Substitutions in an antibody Fv modelled against flagellar FliJ

The target was the flagellar protein FliJ from Alteribacter. The site was a helical surface on which arginines and glutamates surrounded small or nonpolar side chains. All structures and binding effects were computed rather than measured.

Target sequence: MTFSYSLQSVLKVKEHEKVEAQQRYSSATEAFEEAATGLYERLKQKEELEQTYSRSLETGTTVSELNHLQNRIRFLETQIRASRETTDLARARMRTSEARLGKKSADVLKYDKIRERKLADYNQERKLQEMKNLDELAVQQFFRK

Starting Fv: VH: QVQLVQSGAEVKKPGSSVKVSCKASGGTFDDDMVSWVRQAPGQGLEWMGWIYPFADKTNYAQKFQGRVIITADESSNTAYMELNSLKSEDTAVYYCAKMDIFELLLPPSTRRKLNEIWGQGTMVTVSS VL: DIVLTQTPLSLPVSLGDQASISCRSSQSLLDSYGYSYPHWYLQKPGQSPKLLIYKVSNRASGVPDRFSGSGSGTDFTLKISRVEAEDLGVYFCSQLPLLMTVTFGAGTKLELK

Structure prediction before any mutation:
Amino acid sequence: MTFSYSLQSVLKVKEHEKVEAQQRYSSATEAFEEAATGLYERLKQKEELEQTYSRSLETGTTVSELNHLQNRIRFLETQIRASRETTDLARARMRTSEARLGKKSADVLKYDKIRERKLADYNQERKLQEMKNLDELAVQQFFRK
Amino acid sequence: QVQLVQSGAEVKKPGSSVKVSCKASGGTFDDDMVSWVRQAPGQGLEWMGWIYPFADKTNYAQKFQGRVIITADESSNTAYMELNSLKSEDTAVYYCAKMDIFELLLPPSTRRKLNEIWGQGTMVTVSS
Amino acid sequence: DIVLTQTPLSLPVSLGDQASISCRSSQSLLDSYGYSYPHWYLQKPGQSPKLLIYKVSNRASGVPDRFSGSGSGTDFTLKISRVEAEDLGVYFCSQLPLLMTVTFGAGTKLELK
């Protein structure tokens, strides 16, 4: 007959939990990559403004223009600080999501190994029953003669 | 479908404390931020603070710094907001909200649909 | 702290009217990245607030297309092309400023004349 695994409903639940955890990890990784990219872009913008400020000092410009550049740099420094915090939060989310995926994967592996063991036992028992049936047929044939 | 279910209304005396609970039902808080917002009668919304349990991080509005404690218990899927040294002007409806902080912070180019859920509110009345 | 100023505070309308609500931030938001994007909430009578528009112009799930958001810098606008009875309530703009704090505008009550 067919193999039946008594914990199949539990395995199915654990597989769903693993899929869900995998989706969360993928989303968290994407959020981290976006945050890190945004931080990089702001750091690059600051470097460019600092270079512009240095050139303006060398070539001469008004105090008003220097103050304008300084204000832009200060604003960008505030944004960089916030962007670093966002990146740190995204990294923590990614790390936690990865750990949870690991736990859910281990759960699936645990029940999958139990199922494999049960299937092996079932196959061995079916083989023993087949040998019994062949032995009974041989005895029946012997007594018909 | 996740819902946020808050504890029931409370009447408190000035000088006492209140602790409002916010339980995720039909799911978990997941990796979302939990924010607390209050609304005095006939007034607007006032943010009190948030907690991001996955990073073990909290942030409080300066007005409430030193009086508010926001915590979360992952095992019970419950967040808490405790407000100390109550005054009559603390009379308000207190809301919890679950939000994906990264959907709020990051550019929209790759985001999933924003998932934001609010509790039903808890009326806290402070009177002698 | 960033201050969000909403105008008007009360907006009487007839059903079918176009409505427009303004939100002004105390700080310039010239950078298109991150924390400066206002959101819009609707709080109907007796209910919790609900997210309507996030990041200036993106409609939350289930929000009809008669709602639209626009703006940049310090000035942001929510428009309702044709007001229906279920749109009545108080509208709040909100912003997550650079220090990861949340700020709300004072609200705009949309009500029948």
């Amino acid at each position: 007959m067919t193999f039946s695994y008594s914990l199949q409903s539990v395995l199915k639940v654990k597989e769903h939990e693993k899929v869900e955890a995998q989706q969360r990890y993928s989303s968290a990784t994407e959020a981290f990559e976006e945050a890190a990219t945004g931080l990089y872009e702001r750091l690059k913008q600051k470097e460019e403004l600092e270079q512009t400020y240095s050139r303006s000092l060398e070539t001469g410009t008004t105090v008003s223009e220097l103050n304008h550049l300084q204000n832009r740099i200060r604003f960008l420094e505030t944004q960089i600080r916030a962007s670093r915090e966002t990146t740190d939060l995204a990294r923590a989310r990614m790390r936690t999501s990865e750990a949870r995926l690991g736990k859910k994967s281990a759960d699936v592996l645990k029940y999958d190994k139990i199922r494999e063991r049960k299937l092996a036992d079932y196959n061995q028992e079916r083989k023993l029953q087949e040998m019994k049936n062949l032995d009974e047929l041989a005895v029946q044939q012997f007594f018909r003669k | 479908q996740v819902q946020l279910v808050q504890s029931g209304a409370e009447v408190k005396k000035p000088g006492s404390s209140v602790k409002v609970s916010c339980k995720a039902s039909g799911g978990t808080f997941d990796d979302d931020m939990v924010s607390w917002v209050r609304q005095a009668p006939g007034q607007g919304l006032e943010w009190m603070g948030w907690i991001y349990p996955f990073a073990d991080k909290t942030n409080y509005a300066q007005k409430f710094q030193g009086r508010v404690i926001i915590t979360a218990d992952e095992s019970s899927n419950t967040a808490y907001m405790e407000l100390n040294s109550l005054k009559s002007e603390d009379t308000a409806v207190y809301y919890c909200a679950k939000m994906d902080i990264f959907e709020l912070l990051l550019p929209p180019s790759t985001r999933r649909k924003l998932n934001e859920i609010w509790g039903q509110g808890t009326m806290v009345t402070v009177s002698s | 702290d960033i201050v969000l100023t909403q105008t008007p505070l009360s907006l009487p309308v007839s059903l079918g009217d176009q409505a427009s609500i303004s939100c002004r931030s105390s700080q310039s938001l010239l950078d298109s990245y991150g924390y400066s994007y206002p959101h819009w909430y609707l709080q109907k009578p007796g209910q919790s607030p609900k997210l309507l528009i996030y990041k200036v112009s993106n409609r939350a799930s289930g929000v009809p297309d008669r709602f639209s958001g626009s703006g940049s810098g310090t000035d942001f606008t929510l428009k309702i092309s044709r007001v229906e009875a279920e749109d009545l309530g108080v509208y709040f703009c909100s912003q997550l400023p650079l220090l990861m704090t949340v700020t709300f505008g004072a609200g705009t009550k949309l009500e029948l004349k």

Binder residues carry the prefix H: (heavy) or L: (light), target residues carry none, and numbering is sequential along each chain. Each variant was compared with the parent, the best design up to that point. In the starting model, CDR-H3 lay against A31, E34, A35, T86, L89, A90 and R93, CDR-H2 extended to T96 and R100, and the light chain reached R42 and the stretch around A82.

The binder bearing H:D31Q, H:K57Y and H:T110S was predicted to stick to the target far worse than the parent. H:D31 had formed a salt bridge with R93, H:K57 had rested on L89, and H:T110 had made no persistent contact. The variant could not be placed reliably. Neutralizing the aspartate was a plausible cause, but its effect could not be separated from the others.

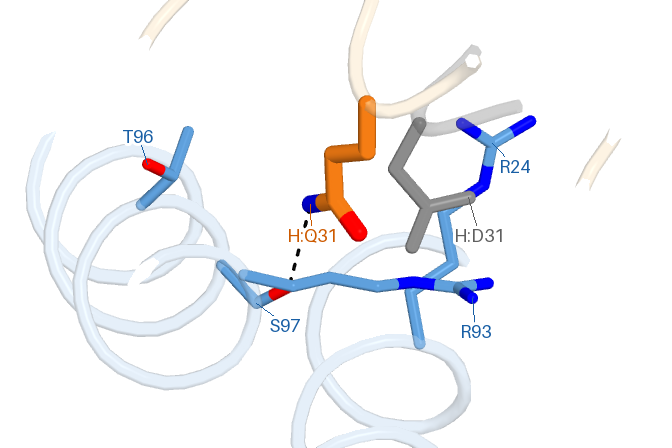
H:D31Q near R24, R93, T96 and S97, with the old side chain gray, the new one orange and target residues blue. In every panel, a dashed line is a polar contact in that particular model; some don't hold up in repeat predictions, and the text doesn't count them.

The H:D30N variant's predicted grip was looser than the parent's. The aspartate had lain against R24 and formed a salt bridge with it. No dependable pose emerged for the variant, but because asparagine keeps nearly the same shape, the loss probably reflected the missing charge.

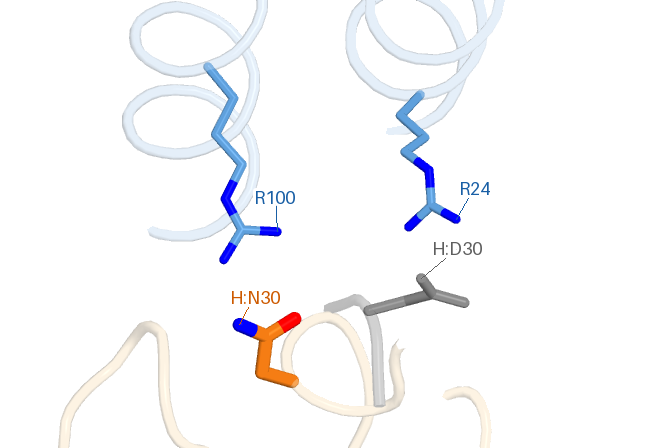
H:D30N near R24 and R100, overlaid on the parent's pose.

The L:D31Y change was predicted to hurt binding severely. This CDR-L1 aspartate had paired with R42 and rested against Q79. Tyrosine removed the charge and added a bulky ring, either of which might have been responsible, as the variant's placement was too uncertain to tell.

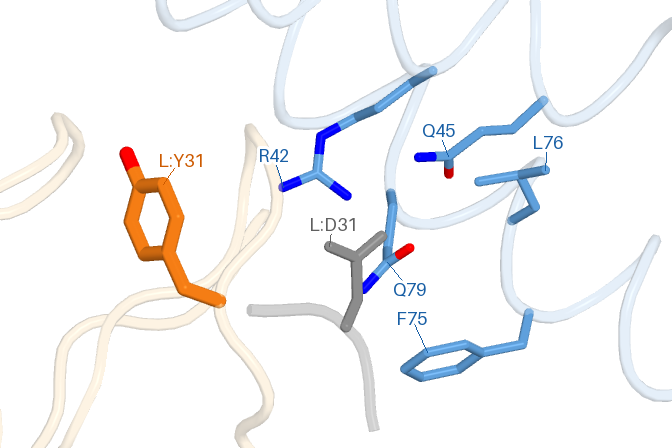
L:D31Y near R42, F75 and Q79, overlaid on the parent's pose.

With H:L105Y, L:Y33D and L:Y35W, the binder was predicted to grip the target about as well as the parent. H:Y105 lay on T86, as the leucine had. L:D33 exchanged the tyrosine's packing and hydrogen bonds at G38 and R42 for a salt bridge with R42, while L:W35 left A82 and S83 to lie against that same arginine. Gains and losses may have cancelled, and the parent was retained.

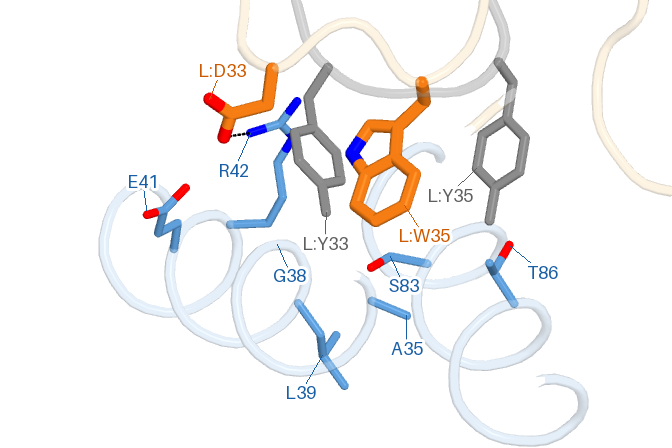
L:Y33D and L:Y35W near G38, R42, S83 and T86.

The binder bearing H:D30S was predicted to stick less well than the parent. Serine, like asparagine, could not reproduce the salt bridge with R24, and the pose was again unresolved. The similar results for these neutral replacements suggested that the position needed a negative charge rather than polarity alone.

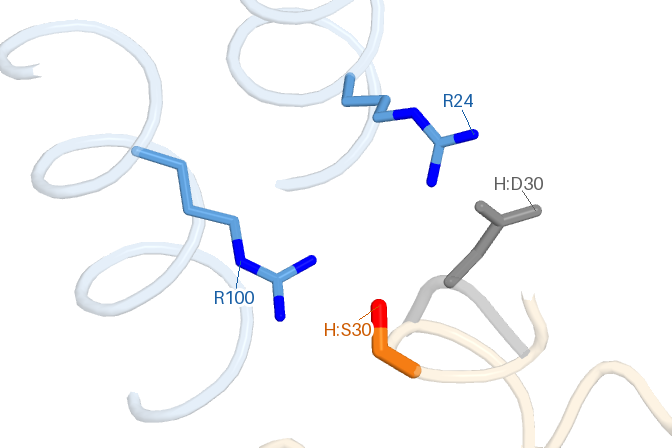
H:D30S near R24 and R100, overlaid on the parent's pose.

The variant combining H:L105Y, L:Y35W and L:L98K had a looser predicted grip than the parent. The original residues had contacted T86 (H:L105), A82 and S83 (L:Y35), and T78 and Q79 (L:L98), and the new contacts could not be established. The same aromatic substitutions had been tolerated alongside L:Y33D, so either the lysine was unfavorable on this arginine-rich surface or L:D33 had been compensating for them.

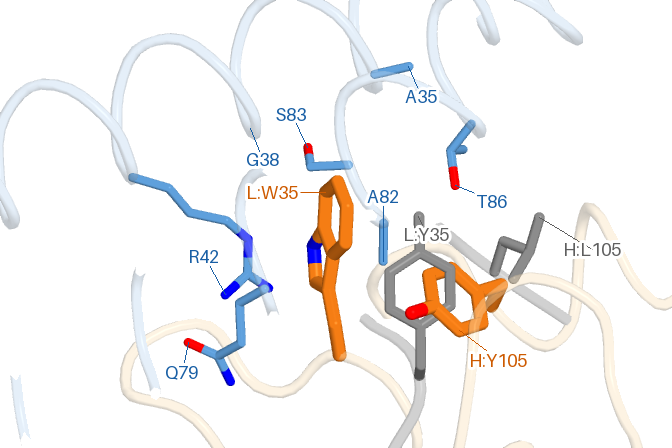
L:Y35W and H:L105Y near R42, A82, S83 and T86, overlaid on the parent's pose.

The combined H:L106F, L:G34Y and L:L98W change was predicted to be roughly neutral for binding. H:F106 covered A31, E34 and A35 just as the leucine had. L:Y34 reached Q79, whereas the glycine had only grazed R42, and L:W98 added F75 to the contacts with T78 and Q79. However, H:L105 left T86 and L:M100 left E85, so the larger rings seemed to redistribute packing without improving it.

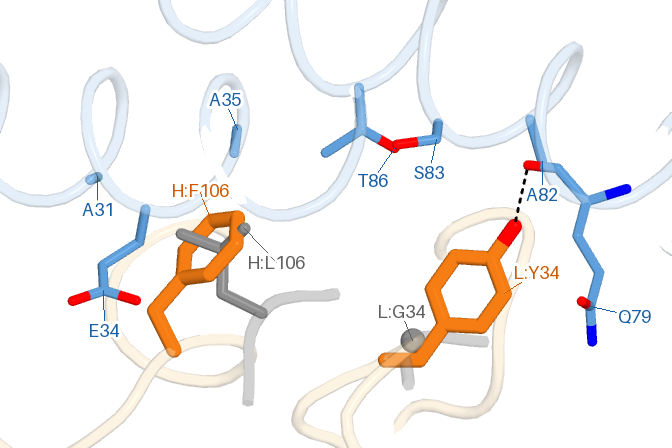
H:L106F and L:G34Y near A31, E34, A35 and Q79.

With H:P107K, the binder was predicted to grip the target better, and this variant became the parent. The CDR-H3 proline had hardly reached E34, whereas the lysine lay against it. A long, positive side chain suits a neighboring glutamate, although no salt bridge was seen. Removing the proline may also have let the loop settle differently, and several contacts elsewhere differed in the new parent.

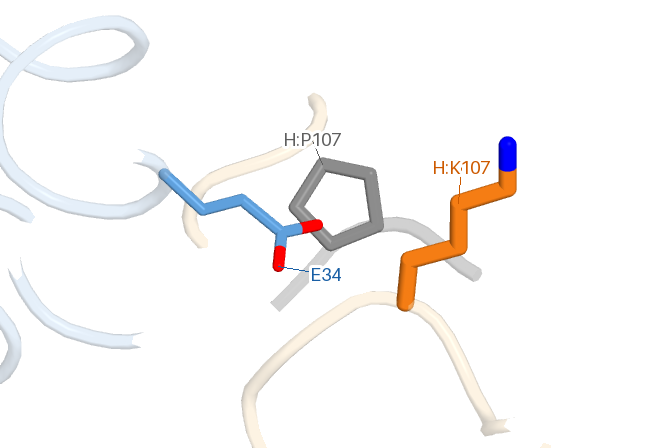
H:P107K beside E34.

The binder bearing H:Y52M, L:Y33D and L:L98I was predicted to stick better than the parent and replaced it, with H:K107 carried forward. H:Y52 had by then only brushed L89 and R93, but the flexible, nonpolar methionine packed against L89. L:D33 formed a salt bridge with R42, where the tyrosine's contact had become marginal. L:I98 made less contact with A82 than the leucine had, and H:D31 traded its salt bridge with R93 for a backbone hydrogen bond. The methionine and aspartate both suited their partners, but no substitution could be credited individually.

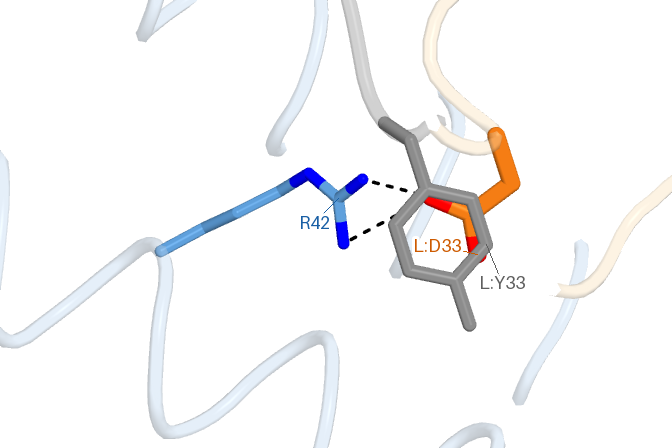
L:Y33D beside R42, with the earlier binder overlaid on the new pose.

The H:F54M variant's predicted grip was far looser than the parent's. The CDR-H2 phenylalanine had packed against L89, A92 and R93, with a backbone hydrogen bond to T96. Methionine touched R93 and T96 but lost L89, A92 and the hydrogen bond. Nonpolar character alone appeared insufficient, perhaps because this patch fitted a flat, rigid ring.

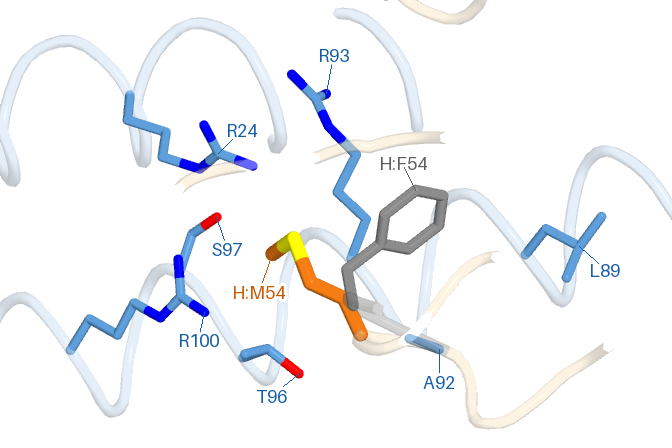
H:F54M near L89, A92, R93 and T96.

The L:M100G change was predicted to leave binding about the same. This CDR-L3 methionine had contacted E85 and L89 in the starting design but had no lasting contact in the current parent, and glycine made none either. Removing an unengaged side chain evidently cost little, and the parent was kept.

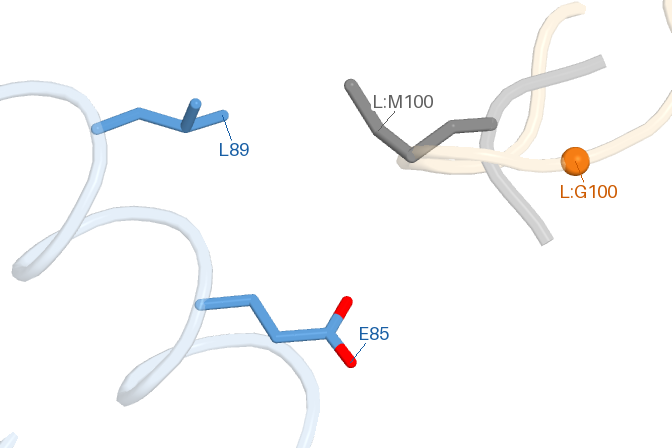
L:M100G near E85 and L89.

With H:M52L, L:Y35N and L:P38L, the binder was predicted to grip the target worse. The branched leucine only skimmed L89, and L:N35 gave up the tyrosine's packing on A82. L:P38 and its replacement both stayed clear of the target. H:F54 also lost L89, and H:D31 lost its hydrogen bond to R93. These losses apparently outweighed new contacts from L:D31 to R42 and from L:L99 to T86.

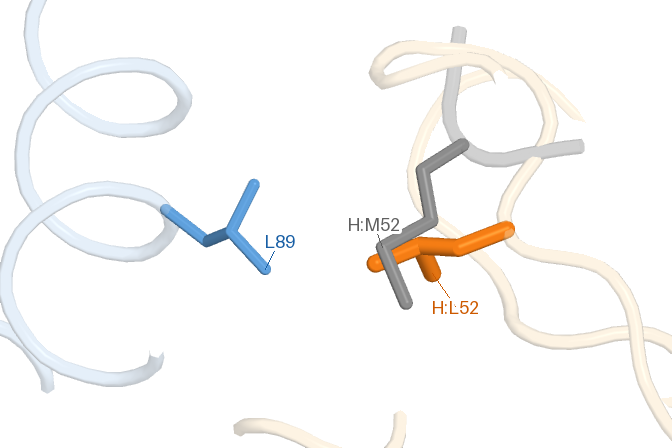
H:M52L beside L89.

The binder bearing H:F54Y was predicted to stick far worse than the parent. The tyrosine left L89, A92 and R93 for T96 and R100, forming a hydrogen bond with the latter. The pose shifted, bringing H:W50 and H:K57 onto L89. Since methionine had also been unfavorable, the position seemed to require the particular fit of phenylalanine, and a new hydrogen bond did not make up for losing it.

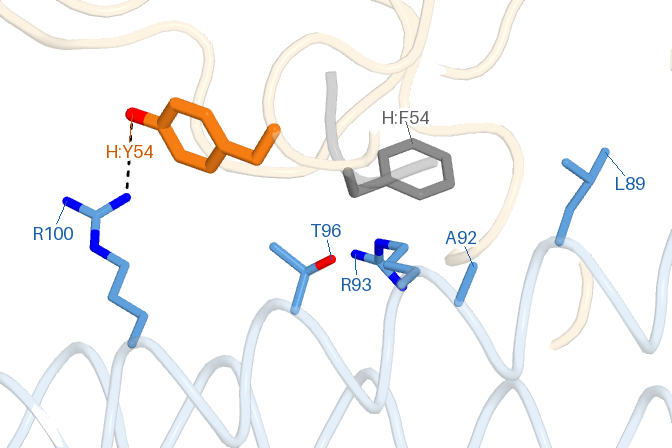
H:F54Y near L89, A92, R93, T96 and R100.

The variant combining H:R112T, L:I98N and L:M100Y had a predicted grip about equal to the parent's. Threonine abolished the salt bridge between H:R112 and E34, L:N98 lost a faint contact with A82, and L:Y100 only just reached E85. The salt bridge may have contributed little, as is common for exposed ion pairs, although compensation could not be excluded.

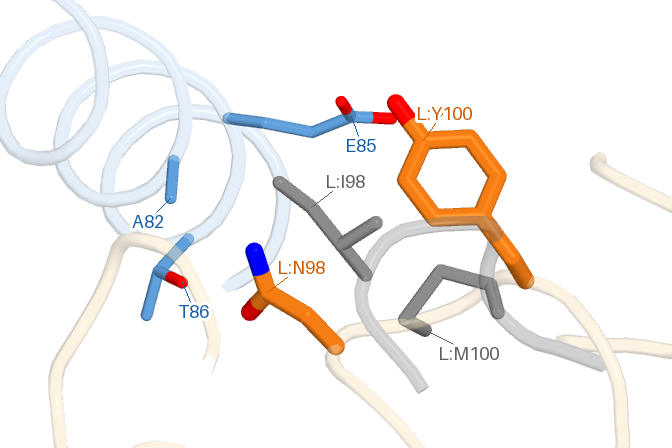
L:I98N and L:M100Y near A82, E85 and T86, with the parent overlaid on the new pose.

The combined H:F102L, H:R111K and L:L30A change was predicted to hurt binding. H:F102 had spanned T86, L89, A90 and R93, and the smaller leucine no longer reached T86. Neither H:R111 nor its replacement engaged the target, L:A30 lost a slight contact with F75, and H:D31 lost its hydrogen bond to R93. Reduced coverage by CDR-H3 was a likely explanation, though not an isolated one.

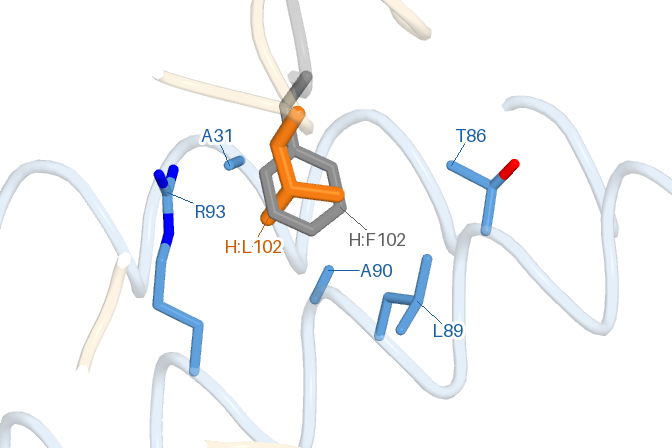
H:F102L near T86, L89, A90 and R93.

With H:F54G, H:D100E and L:L30F, the binder was predicted to grip the target worse. Glycine retained only a trace of contact with T96, and H:E100 lost the aspartate's salt bridge with R93 despite having the same charge. L:F30 reached Q79, whereas the leucine had grazed F75. The pose shifted, with H:D31 pairing with R93 and H:W50 meeting L89. The result agreed with a need for H:F54, but the contacts did not clearly explain why the penalty was smaller than with methionine or tyrosine.

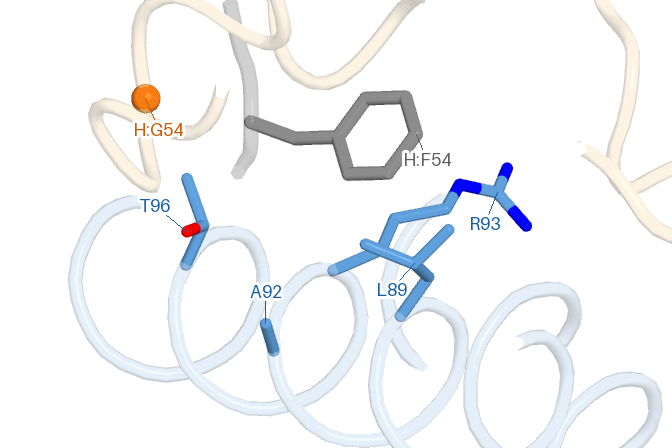
H:F54G near L89, A92, R93 and T96.

The binder bearing H:K57E, H:R111F and L:S32Y was predicted to stick far worse than the parent. H:K57 had made only glancing contact with L89, and the other residues had no stable partners. The variant gave no trustworthy pose. Repulsion between H:E57 and E85 was conceivable, but the known contacts did not account for so large a loss.

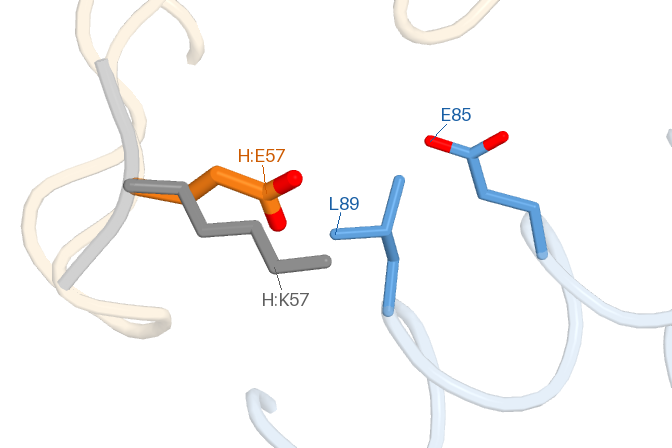
H:K57E near E85 and L89, overlaid on the parent's pose.

The best design carried H:Y52M, H:P107K, L:Y33D and L:L98I. It was predicted to bind far better than the starting Fv, and its interface was modelled with moderate confidence.

Final Fv: VH: QVQLVQSGAEVKKPGSSVKVSCKASGGTFDDDMVSWVRQAPGQGLEWMGWIMPFADKTNYAQKFQGRVIITADESSNTAYMELNSLKSEDTAVYYCAKMDIFELLLKPSTRRKLNEIWGQGTMVTVSS VL: DIVLTQTPLSLPVSLGDQASISCRSSQSLLDSDGYSYPHWYLQKPGQSPKLLIYKVSNRASGVPDRFSGSGSGTDFTLKISRVEAEDLGVYFCSQLPILMTVTFGAGTKLELK

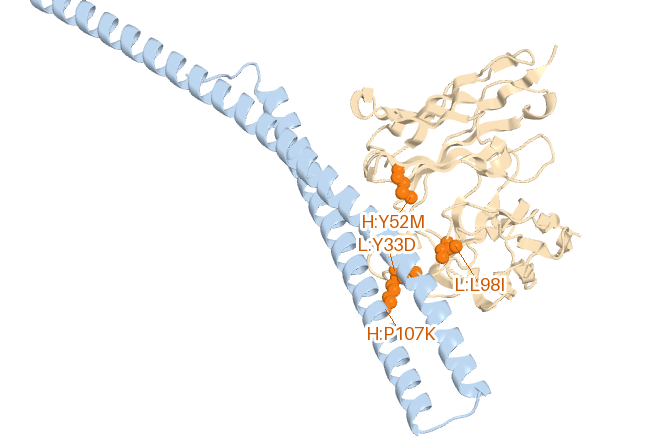
The final complex, with the target pale blue, the binder pale orange and side chains that differ from the start shown as orange spheres.

Overall, the predictions favored close nonpolar packing on the helical face running from T86 through L89, A90 and A92 to R93. Phenylalanine at H:54 was the best-supported requirement, and the designs that fared best also kept H:F102, with methionine at H:52 against L89. H:L105, H:L106 and L:Y35 extended the packing to T86, A31 and A35, and A82. Near E34, lysine was preferred to proline at H:107.

The predictions also favored aspartates facing the target's arginines. In the final model, H:D30 paired with R100, H:D31 with R24, H:D100 with R93 and L:D33 with R42, although several partners had changed along the way. The changes to avoid were replacing H:F54, even with tyrosine, neutralizing H:D30 and, at least in the starting design, putting tyrosine in place of L:D31. Variants that altered H:K57 or shrank H:F102 also fared worse, though always alongside other substitutions. L:M100 tolerated change, and larger rings at the edge of the interface brought no predicted gain.